Q: A phenylalanine sits on a loop of the target, a GGDEF domain-containing protein, offering its ring to a 92-residue helical minibinder. What surrounds it?

The target sequence is: MDENILNRVNVLVKKTYYTYERFEVDATFALLYHETPLSVVDLSQFVRLSDHLIQLDEHHYFIIFAFTSEENAYKASQNIIHKLDGHFNNHSSSVALDSLDVTMSPKLILNRLKQIMKEIHKDSHVRIETEDILHR

The starting binder is: NFEAKTERALEIIDLVIDMLMSGGNYDSDELMDLAKEGRAIALELRAIVDEAIADGTTGKYFDGPHDVDAFQNMLRGLLKLFDYSIALVENS

Structure prediction before any mutation:
């Protein structure tokens, strides 16, 4: 991963932790995968204004669902997948979700999201999972 | 419009968070001005959403009820942070 991309993730996670610890402002971290290259222009039209996007590579986005519980982030992810399916006329996206835990470093968050994504891809019927899948 | 107000409020909160994280290295007048502007916008947005809920017209702004809930949660968070910032400057 590009060092500049990792630094951008680090800055956003630090801001998220700061706001959570002081103001009880919730957030949910996500990794979005798309089977074909996905441009930020295409993805950005389907996310909310409050969502933060960092493109990790042609197929992956780190997303922060600001002000959003994990339960509501699951619903937001369903909406994004639905809109992407309609836009591309396919069935190509999946989302890993991880709830905010201020004890986790940004690298650990990304690693857990990648592990959740691996579990998602083992089952063709599943498109969205949380960290709970790691305990099954 | 609604989107422009939302964009400005989100821009303000990013600036305010950066100031608060600076360890006190910020202009207190600038923080106060931004926080008051952001608070006013957040209150306007809340009034618009409350009216749309009451009138059954949330579809003008949102795709479904989970989007309304998420937006209301966002406004509560913004107001908490702007109120904190104003109080911080007033007590300094």
């Amino acid at each position: 991963m590009d060092e500049n991309i990792l630094n951008r993730v680090n800055v956003l996670v630090k801001k998220t932790y700061y706001t959570y610890e002081r103001f009880e402002v919730d957030a949910t971290f996500a990794l979005l995968y798309h089977e074909t290259p996905l441009s930020v222009v295409d993805l950005s039209q389907f996310v909310r204004l409050s969502d933060h996007l960092i493109q990790l590579d042609e197929h992956h986005y780190f997303i922060i669902f600001a002000f959003t519980s994990e339960e509501n982030a699951y619903k937001a992810s369903q909406n994004i997948i639905h809109k992407l399916d309609g836009h591309f006329n396919n069935h190509s996206s999946s989302v890993a979700l991880d709830s905010l835990d201020v004890t986790m470093s940004p690298k650990l968050i990304l690693n857990r999201l990648k592990q959740i994504m691996k579990e998602i891809h083992k089952d063709s019927h599943v498109r969205i999972e949380t960290e709970d899948i790691l305990h099954r | 419009n609604f989107e422009a107000k939302t964009e400005r409020a989100l821009e303000i909160i990013d600036l305010v968070i950066d100031m608060l994280m600076s360890g006190g290295n910020y202009d207190s007048d600038e923080l106060m001005d931004l926080a008051k502007e952001g608070r006013a916008i957040a209150l306007e947005l809340r009034a618009i959403v409350d009216e749309a809920i009451a009138d059954g017209t949330t579809g003008k702004y949102f795709d479904g009820p989970h989007d309304v809930d998420a937006f209301q949660n966002m406004l509560r968070g913004l107001l908490k942070l702007f109120d904190y910032s104003i109080a911080l400057v007033e007590n300094s």

A: That ring is the target's F67, and binder M74 and L78 rest against it. Further along the binder's helix 4, L81 and Y84 meet target F23. Helix 1 runs from target L49 and S50 to K14, K15, Y18 and T19. All the structures and binding effects discussed here are computed predictions, not laboratory measurements.

Q: The first candidate is N73I, in helix 4, where the asparagine only grazes target F67. Is binding diminished?

A: Yes, it is predicted to be, so the start remains the working design. Isoleucine brushes target F67 and N72 without settling against either. It probably gives up a polar group for too little packing.

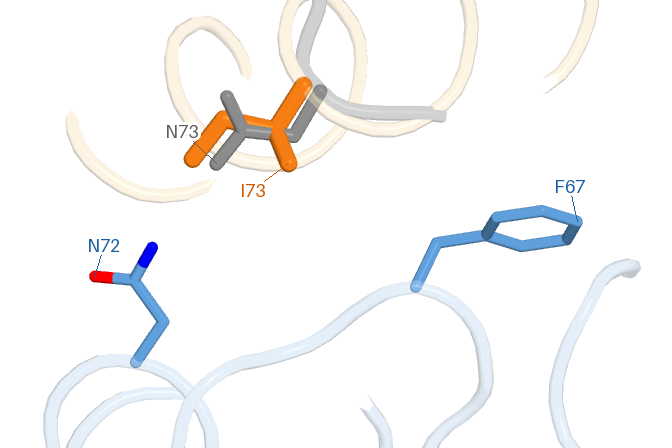
N73I is shown with the old side chain in gray, the new in orange, and target F67 and N72 in blue. Each close-up shows one of several predicted models, with close polar atoms joined by dashes; only those that persist from model to model count as bonds in the text.

Q: L81F replaces a helix 4 leucine lying against target F23. Is this candidate a stronger binder than the working design?

A: No, it is predicted to be far weaker, and leucine stays. The new ring still meets target F23, and binder M74 picks up target S50. Those contacts don't explain the drop, though the ring may be too bulky here.

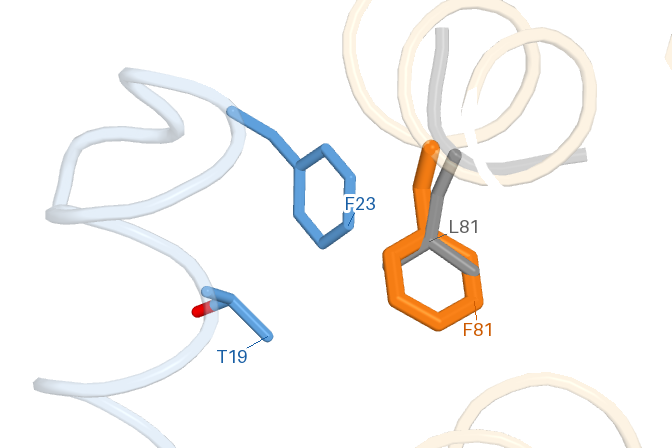
L81F is shown with target T19 and F23.

Q: Binder A70, in helix 4, lightly touches target R48 and F67. Is A70T harmful or helpful to the complex?

A: Helpful, by prediction, and it enters the working design. Threonine packs against target F67 and T68. Binder I17 gains target Y18, while binder D67 and K80 form salt bridges with target R48 and E24, respectively. The slightly larger side chain may fill a gap and seat the helix better.

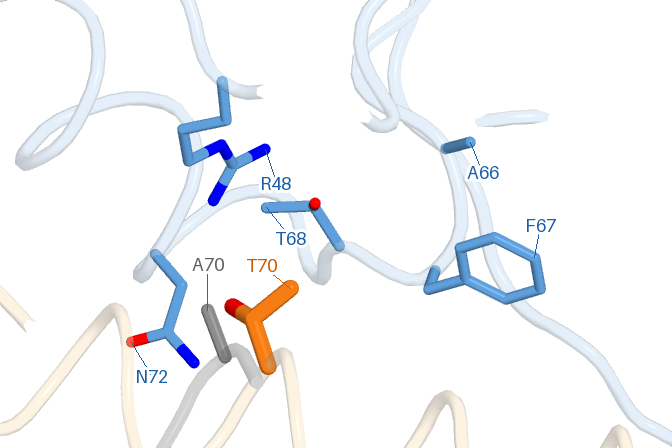
A70T is shown among target R48, A66, F67, T68 and N72.

Q: L20V shortens a helix 1 leucine that contacts target Y18 and F23. Does the binder become less sticky?

A: Yes, less sticky in the model, so the swap is dropped. Valine keeps target Y18 but misses F23. Binder I17 loses target Y18, although binder K80 gains F23. Leucine's length seems necessary to span both rings.

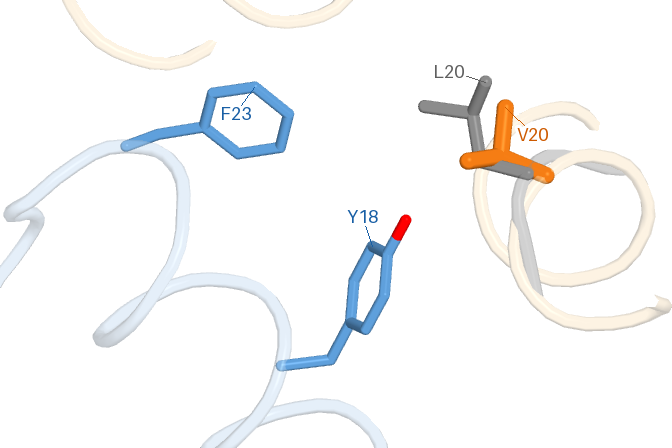
L20V is shown beside target Y18 and F23.

Q: D63, in a binder loop, forms a salt bridge with target K83. Is binding diminished with D63M?

A: Yes, predicted binding falls, and aspartate stays. Methionine finds no stable partner, and the bridge from binder D67 to target R48 also goes. A neutral side chain presumably cannot replace the attraction to lysine.

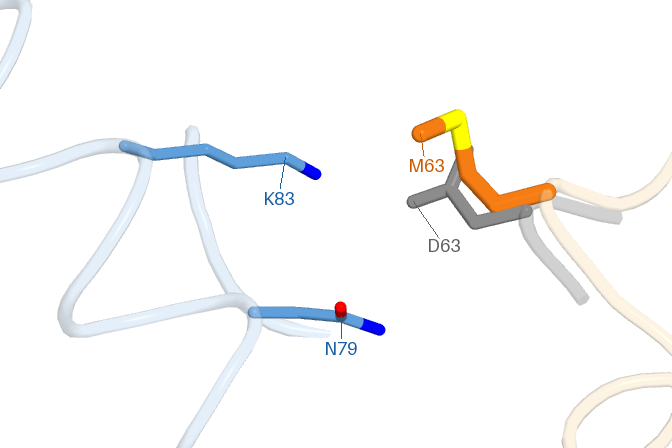
D63M is shown with target N79 and K83.

Q: L20A puts alanine in place of the leucine spanning target Y18 and F23. Is that a stronger binder?

A: No, it is modelled as much weaker and is set aside. Alanine retains only target Y18. Binder E7, I17 and K80 lose their contacts with target L49, Y18 and E24, respectively. Alanine costs more than valine, which suggests that hydrophobic reach matters here.

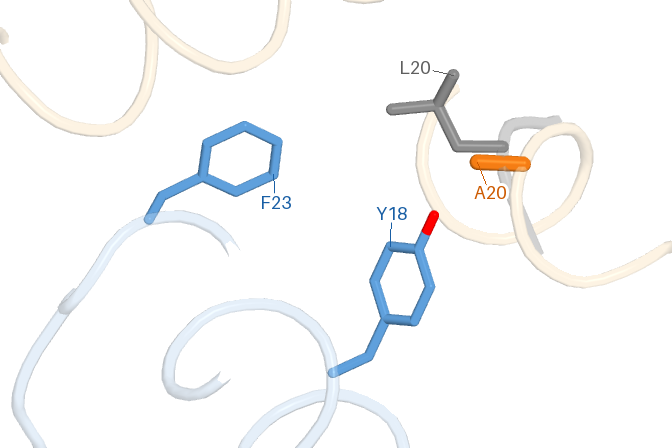
L20A is shown beside target Y18 and F23.

Q: L10, in helix 1, nestles against target L49 and S50. Is L10S harmful or helpful?

A: Very harmful, the prediction says, so leucine remains. Serine touches only target L49. Binder E7 comes off that residue, and binder H66 and T70 lose target N72 and F67. A small polar group probably cannot anchor the helix on this loop.

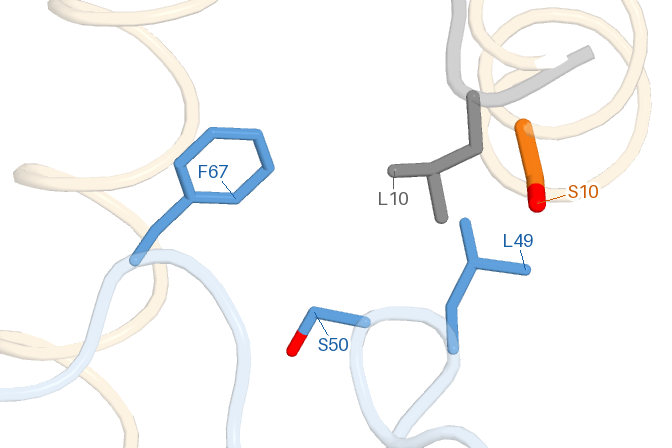
L10S is shown with target L49, S50 and F67.

Q: T70Q and K80W come together in helix 4. The threonine rests on target F67 and T68, and the lysine pairs with target E24. Does the binder become less sticky?

A: Yes, it is predicted to be far less sticky, and neither swap is kept. The binder cannot be placed reliably, so its new contacts are unknown. Crowding at 70 or the lost charge at 80 could be responsible, but their effects can't be separated.

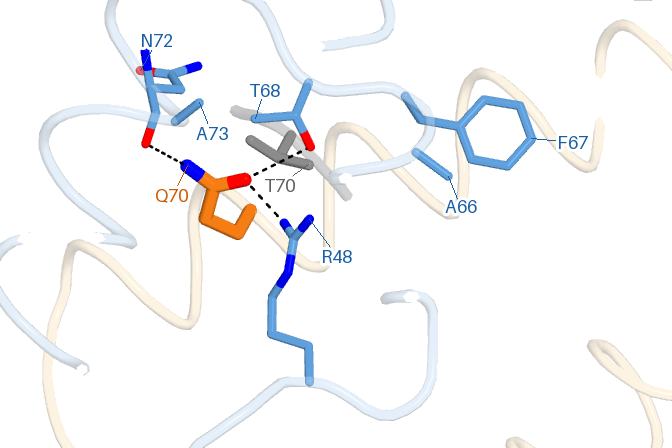
T70Q is shown among target R48, A66, F67, T68, N72 and A73.

Q: L81I reshapes the binder side chain facing target F23. Is binding diminished?

A: No, predicted binding is enhanced, and L81I joins A70T in the working design. Isoleucine still meets target F23, while binder N73 and K80 gain hydrogen bonds to the target backbone at F67 and F23. Binder D14, I17 and H66 lose target K15, Y18 and N72, respectively. Branching nearer the backbone may let helix 4 sit more snugly.

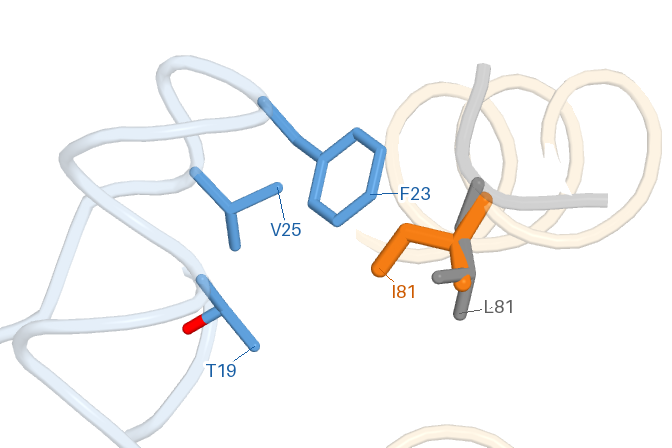
L81I is shown with target T19, F23 and V25.

Q: E7K reverses the charge of a helix 1 residue leaning on target L49. Is this candidate stronger than the working design?

A: No, it is computed to be about equivalent, so glutamate stays. Lysine leans on target L49 too. The contact likely uses the carbon stem that both side chains share.

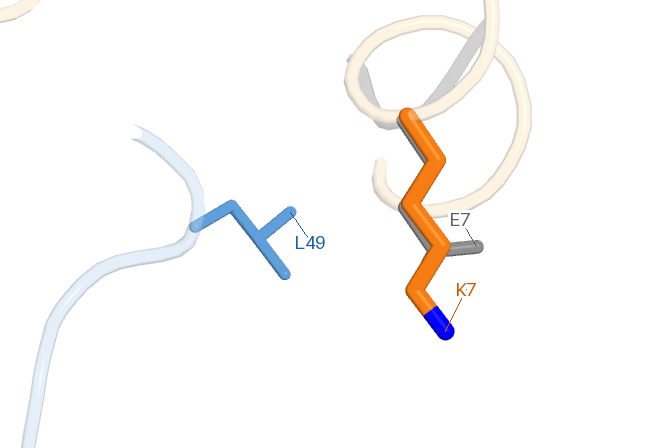
E7K is shown next to target L49.

Q: In helix 4, D67 now just skims target R48, and I81 contacts target F23. Is D67Y with I81F harmful or helpful?

A: Severely harmful in the model, and both are dropped. Tyrosine packs against target R48 and N79 and hydrogen-bonds to the latter, while phenylalanine meets target T19 and F23. However, binder L20 loses target F23, and binder N73 loses its bond to the target's F67 backbone. The earlier L81F result makes the ring at 81 a suspect, leaving tyrosine's effect unknown.

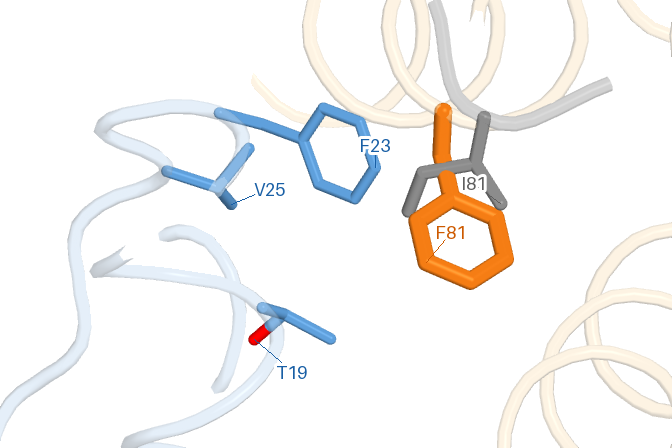
I81F is shown with target T19, F23 and V25.

Q: M21, in helix 1, lies across target K14, K15 and Y18. With M21E, does the binder become less sticky?

A: Yes, it is expected to, and methionine stays. Glutamate holds only target Y18, although binder D14 gains a salt bridge and a backbone hydrogen bond with target K15. Packing along the lysines' carbon stems seems more useful at 21 than an opposite charge.

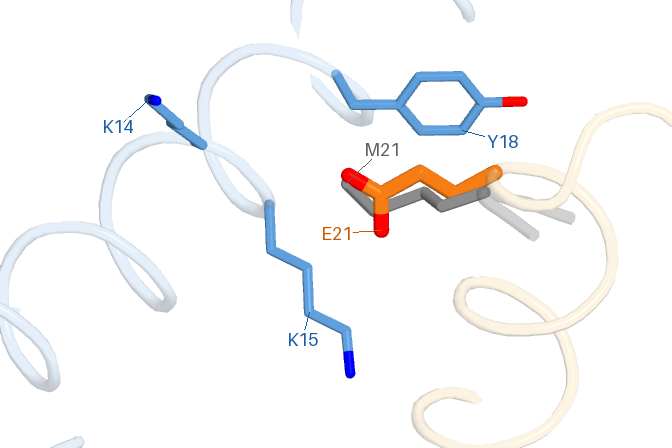
M21E is shown with target K14, K15 and Y18.

Q: I81K puts a charge where the binder's isoleucine meets target F23. Is binding diminished?

A: Yes, greatly, according to the prediction, so isoleucine remains. No trustworthy arrangement of the complex emerges. A plausible cause is the cost of burying a charge in a hydrophobic patch.

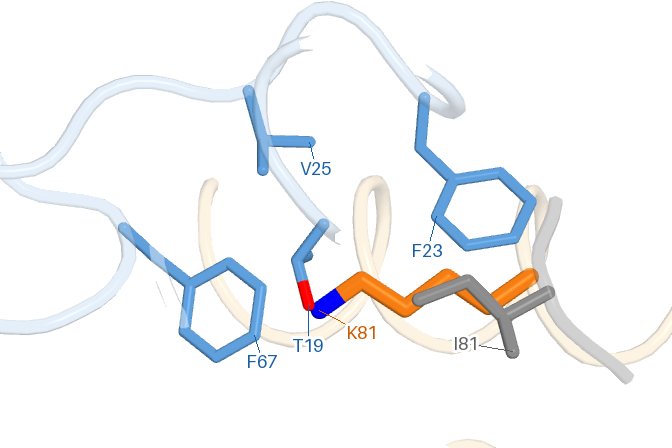
I81K is shown with target T19, F23, V25 and F67.

Q: Binder N73 hydrogen-bonds to target D26 and the backbone of target F67, and its neighbour M74 rests on F67. Does N73V with M74V make a stronger binder?

A: No, the pair is predicted to be weaker and is not kept. V74 still packs against target F67, but V73 hardly reaches it and makes neither bond. Binder D14 and H66 regain target K15 and N72, while binder I17 and T70 lose target T19 and T68. Lost polarity at 73 would fit the N73I result, though either swap could contribute.

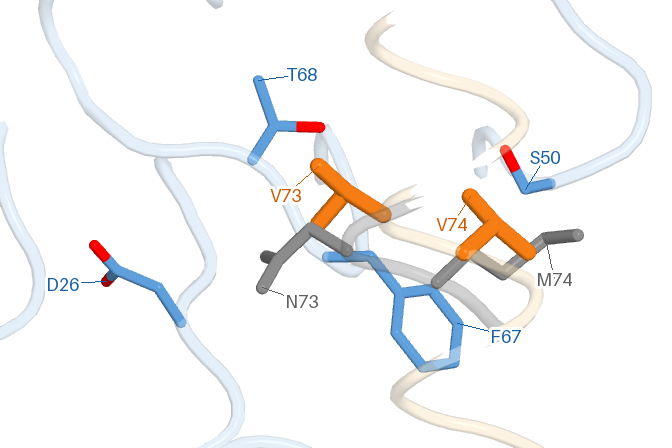
N73V and M74V are shown with target D26, S50, F67 and T68.

Q: I13N in helix 1 comes with F71A in helix 4. Neither old residue has a lasting contact with the target. Is the pair harmful or helpful?

A: Helpful, as modelled, and both enter the working design. N13 only grazes target F67, and A71 has no consistent target partner. Binder L10 gains target F67, and binder H66 gains target N72 and A76. Binder I17 and T70 lose target T19 and T68, and binder N73 loses its bond to the target backbone. The helices may settle differently around the smaller side chains, but neither swap can be credited alone.

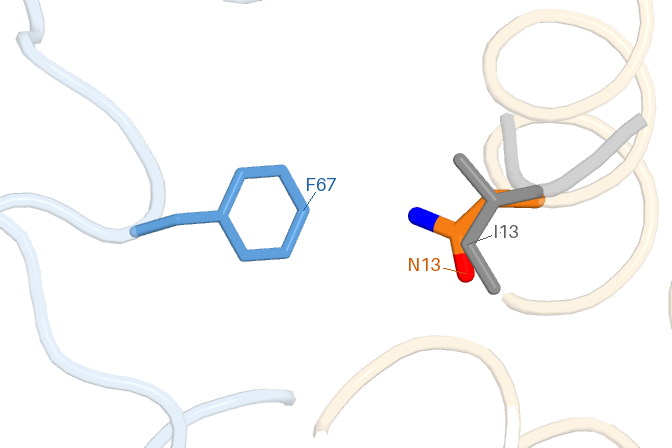
I13N is shown near target F67.

Q: E7K returns on this new working design, where the glutamate still touches target L49. Does the binder become less sticky?

A: No, it is predicted to be about equally sticky, and E7 stays. Lysine again keeps the contact with target L49, suggesting that charge matters little here.

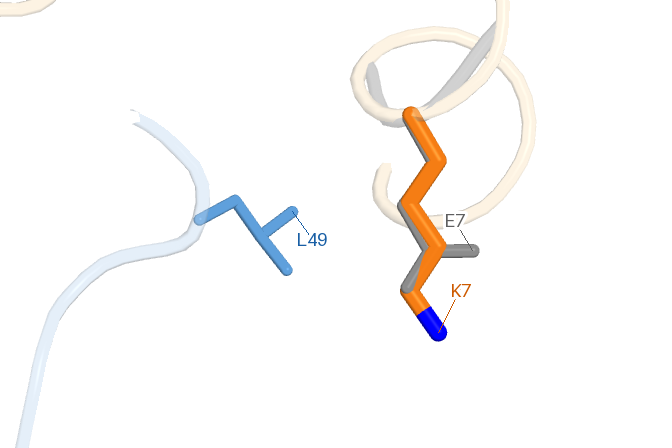
E7K is shown beside target L49.

Q: E7I changes that same neighbour of target L49, while D69E lengthens a helix 4 aspartate hydrogen-bonded to target N72. Is binding diminished with both?

A: No, computed binding is essentially undiminished, and the working design stands. Isoleucine meets target L49, and glutamate bonds to target N72. Each appears to do its predecessor's job, though offsetting effects can't be excluded.

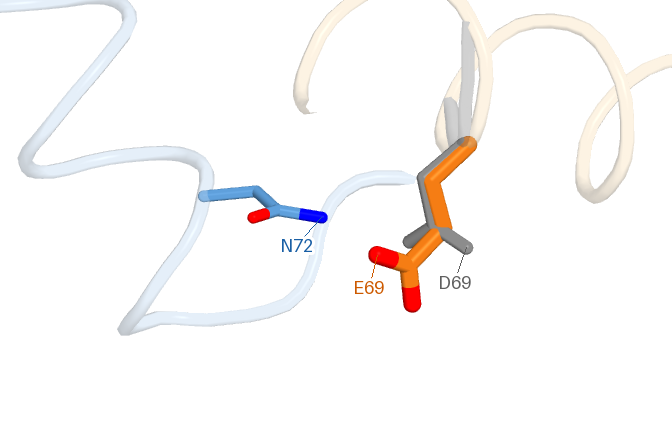
D69E is shown next to target N72.

Q: M74F brings a ring to where the binder's methionine lies against target F67. Is this candidate stronger?

A: No, it is predicted to be weaker, so methionine remains. Phenylalanine contacts target F67, but binder L10 and N73 lose their packing there, and binder T70 no longer packs against target R48. A rigid ring may displace neighbours that flexible methionine accommodates.

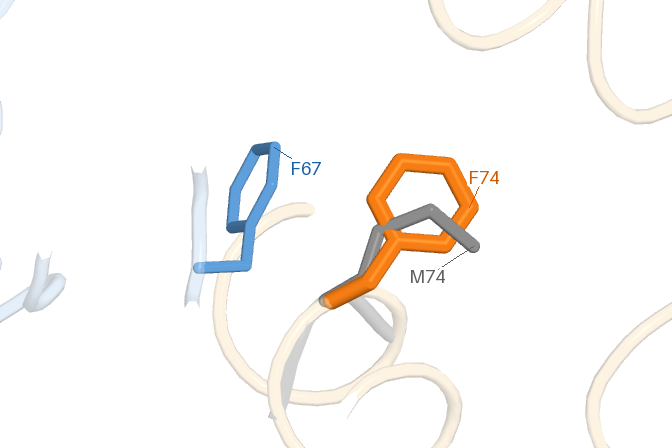
M74F is shown beside target F67.

Q: I17, in helix 1, sits against target K15 and Y18. Is I17T harmful or helpful?

A: Neither; it is roughly neutral in the model and is not carried forward. Threonine keeps target K15 and lets go of Y18. That may cost little because binder L20 and M21 also cover this tyrosine.

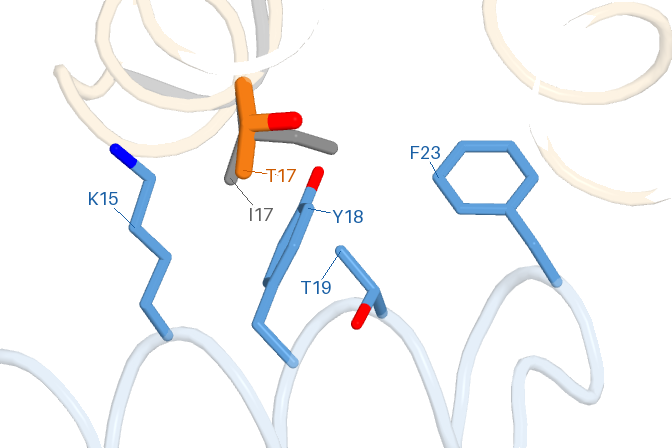
I17T is shown with target K15, Y18, T19 and F23.

Q: Which candidate ranks best overall?

A: The one carrying I13N, A70T, F71A and L81I. It is predicted to bind far better than the start, with a confidently modelled interface.

Its sequence is: NFEAKTERALEINDLVIDMLMSGGNYDSDELMDLAKEGRAIALELRAIVDEAIADGTTGKYFDGPHDVDTAQNMLRGLLKIFDYSIALVENS

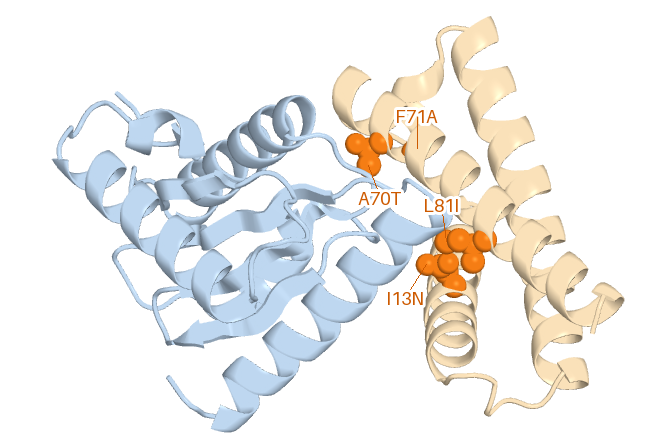
The whole final complex is shown with the target in pale blue, the binder in pale orange, and side chains that differ from the start as orange spheres.

Q: What does this target want from a binder?

A: The predictions favor well-fitted, nonaromatic hydrophobic side chains at the main packing positions. On helix 1, L10 covers target L49, S50 and F67, L20 spans target Y18 and F23, and M21 lies along target K14, K15 and Y18. On helix 4, they favor methionine at 74 against target F67, isoleucine at 81 against target F23, and a compact threonine at 70 beside target R48 and F67.

Around these, they favor polar partners: binder D63 for target K83, and asparagine at 73. Binder D18, D67 and K80 also pair with target K15, R48 and E24, though no single swap isolates their worth. Binder N13 and A71 are favored as a pair, apparently indirectly, and positions 7 and 17 tolerate the changes tried.

The predictions disfavor shrinking binder L10 or L20, placing phenylalanine at 74 or 81, putting glutamate at 21 or lysine at 81, and making 63 or 73 hydrophobic.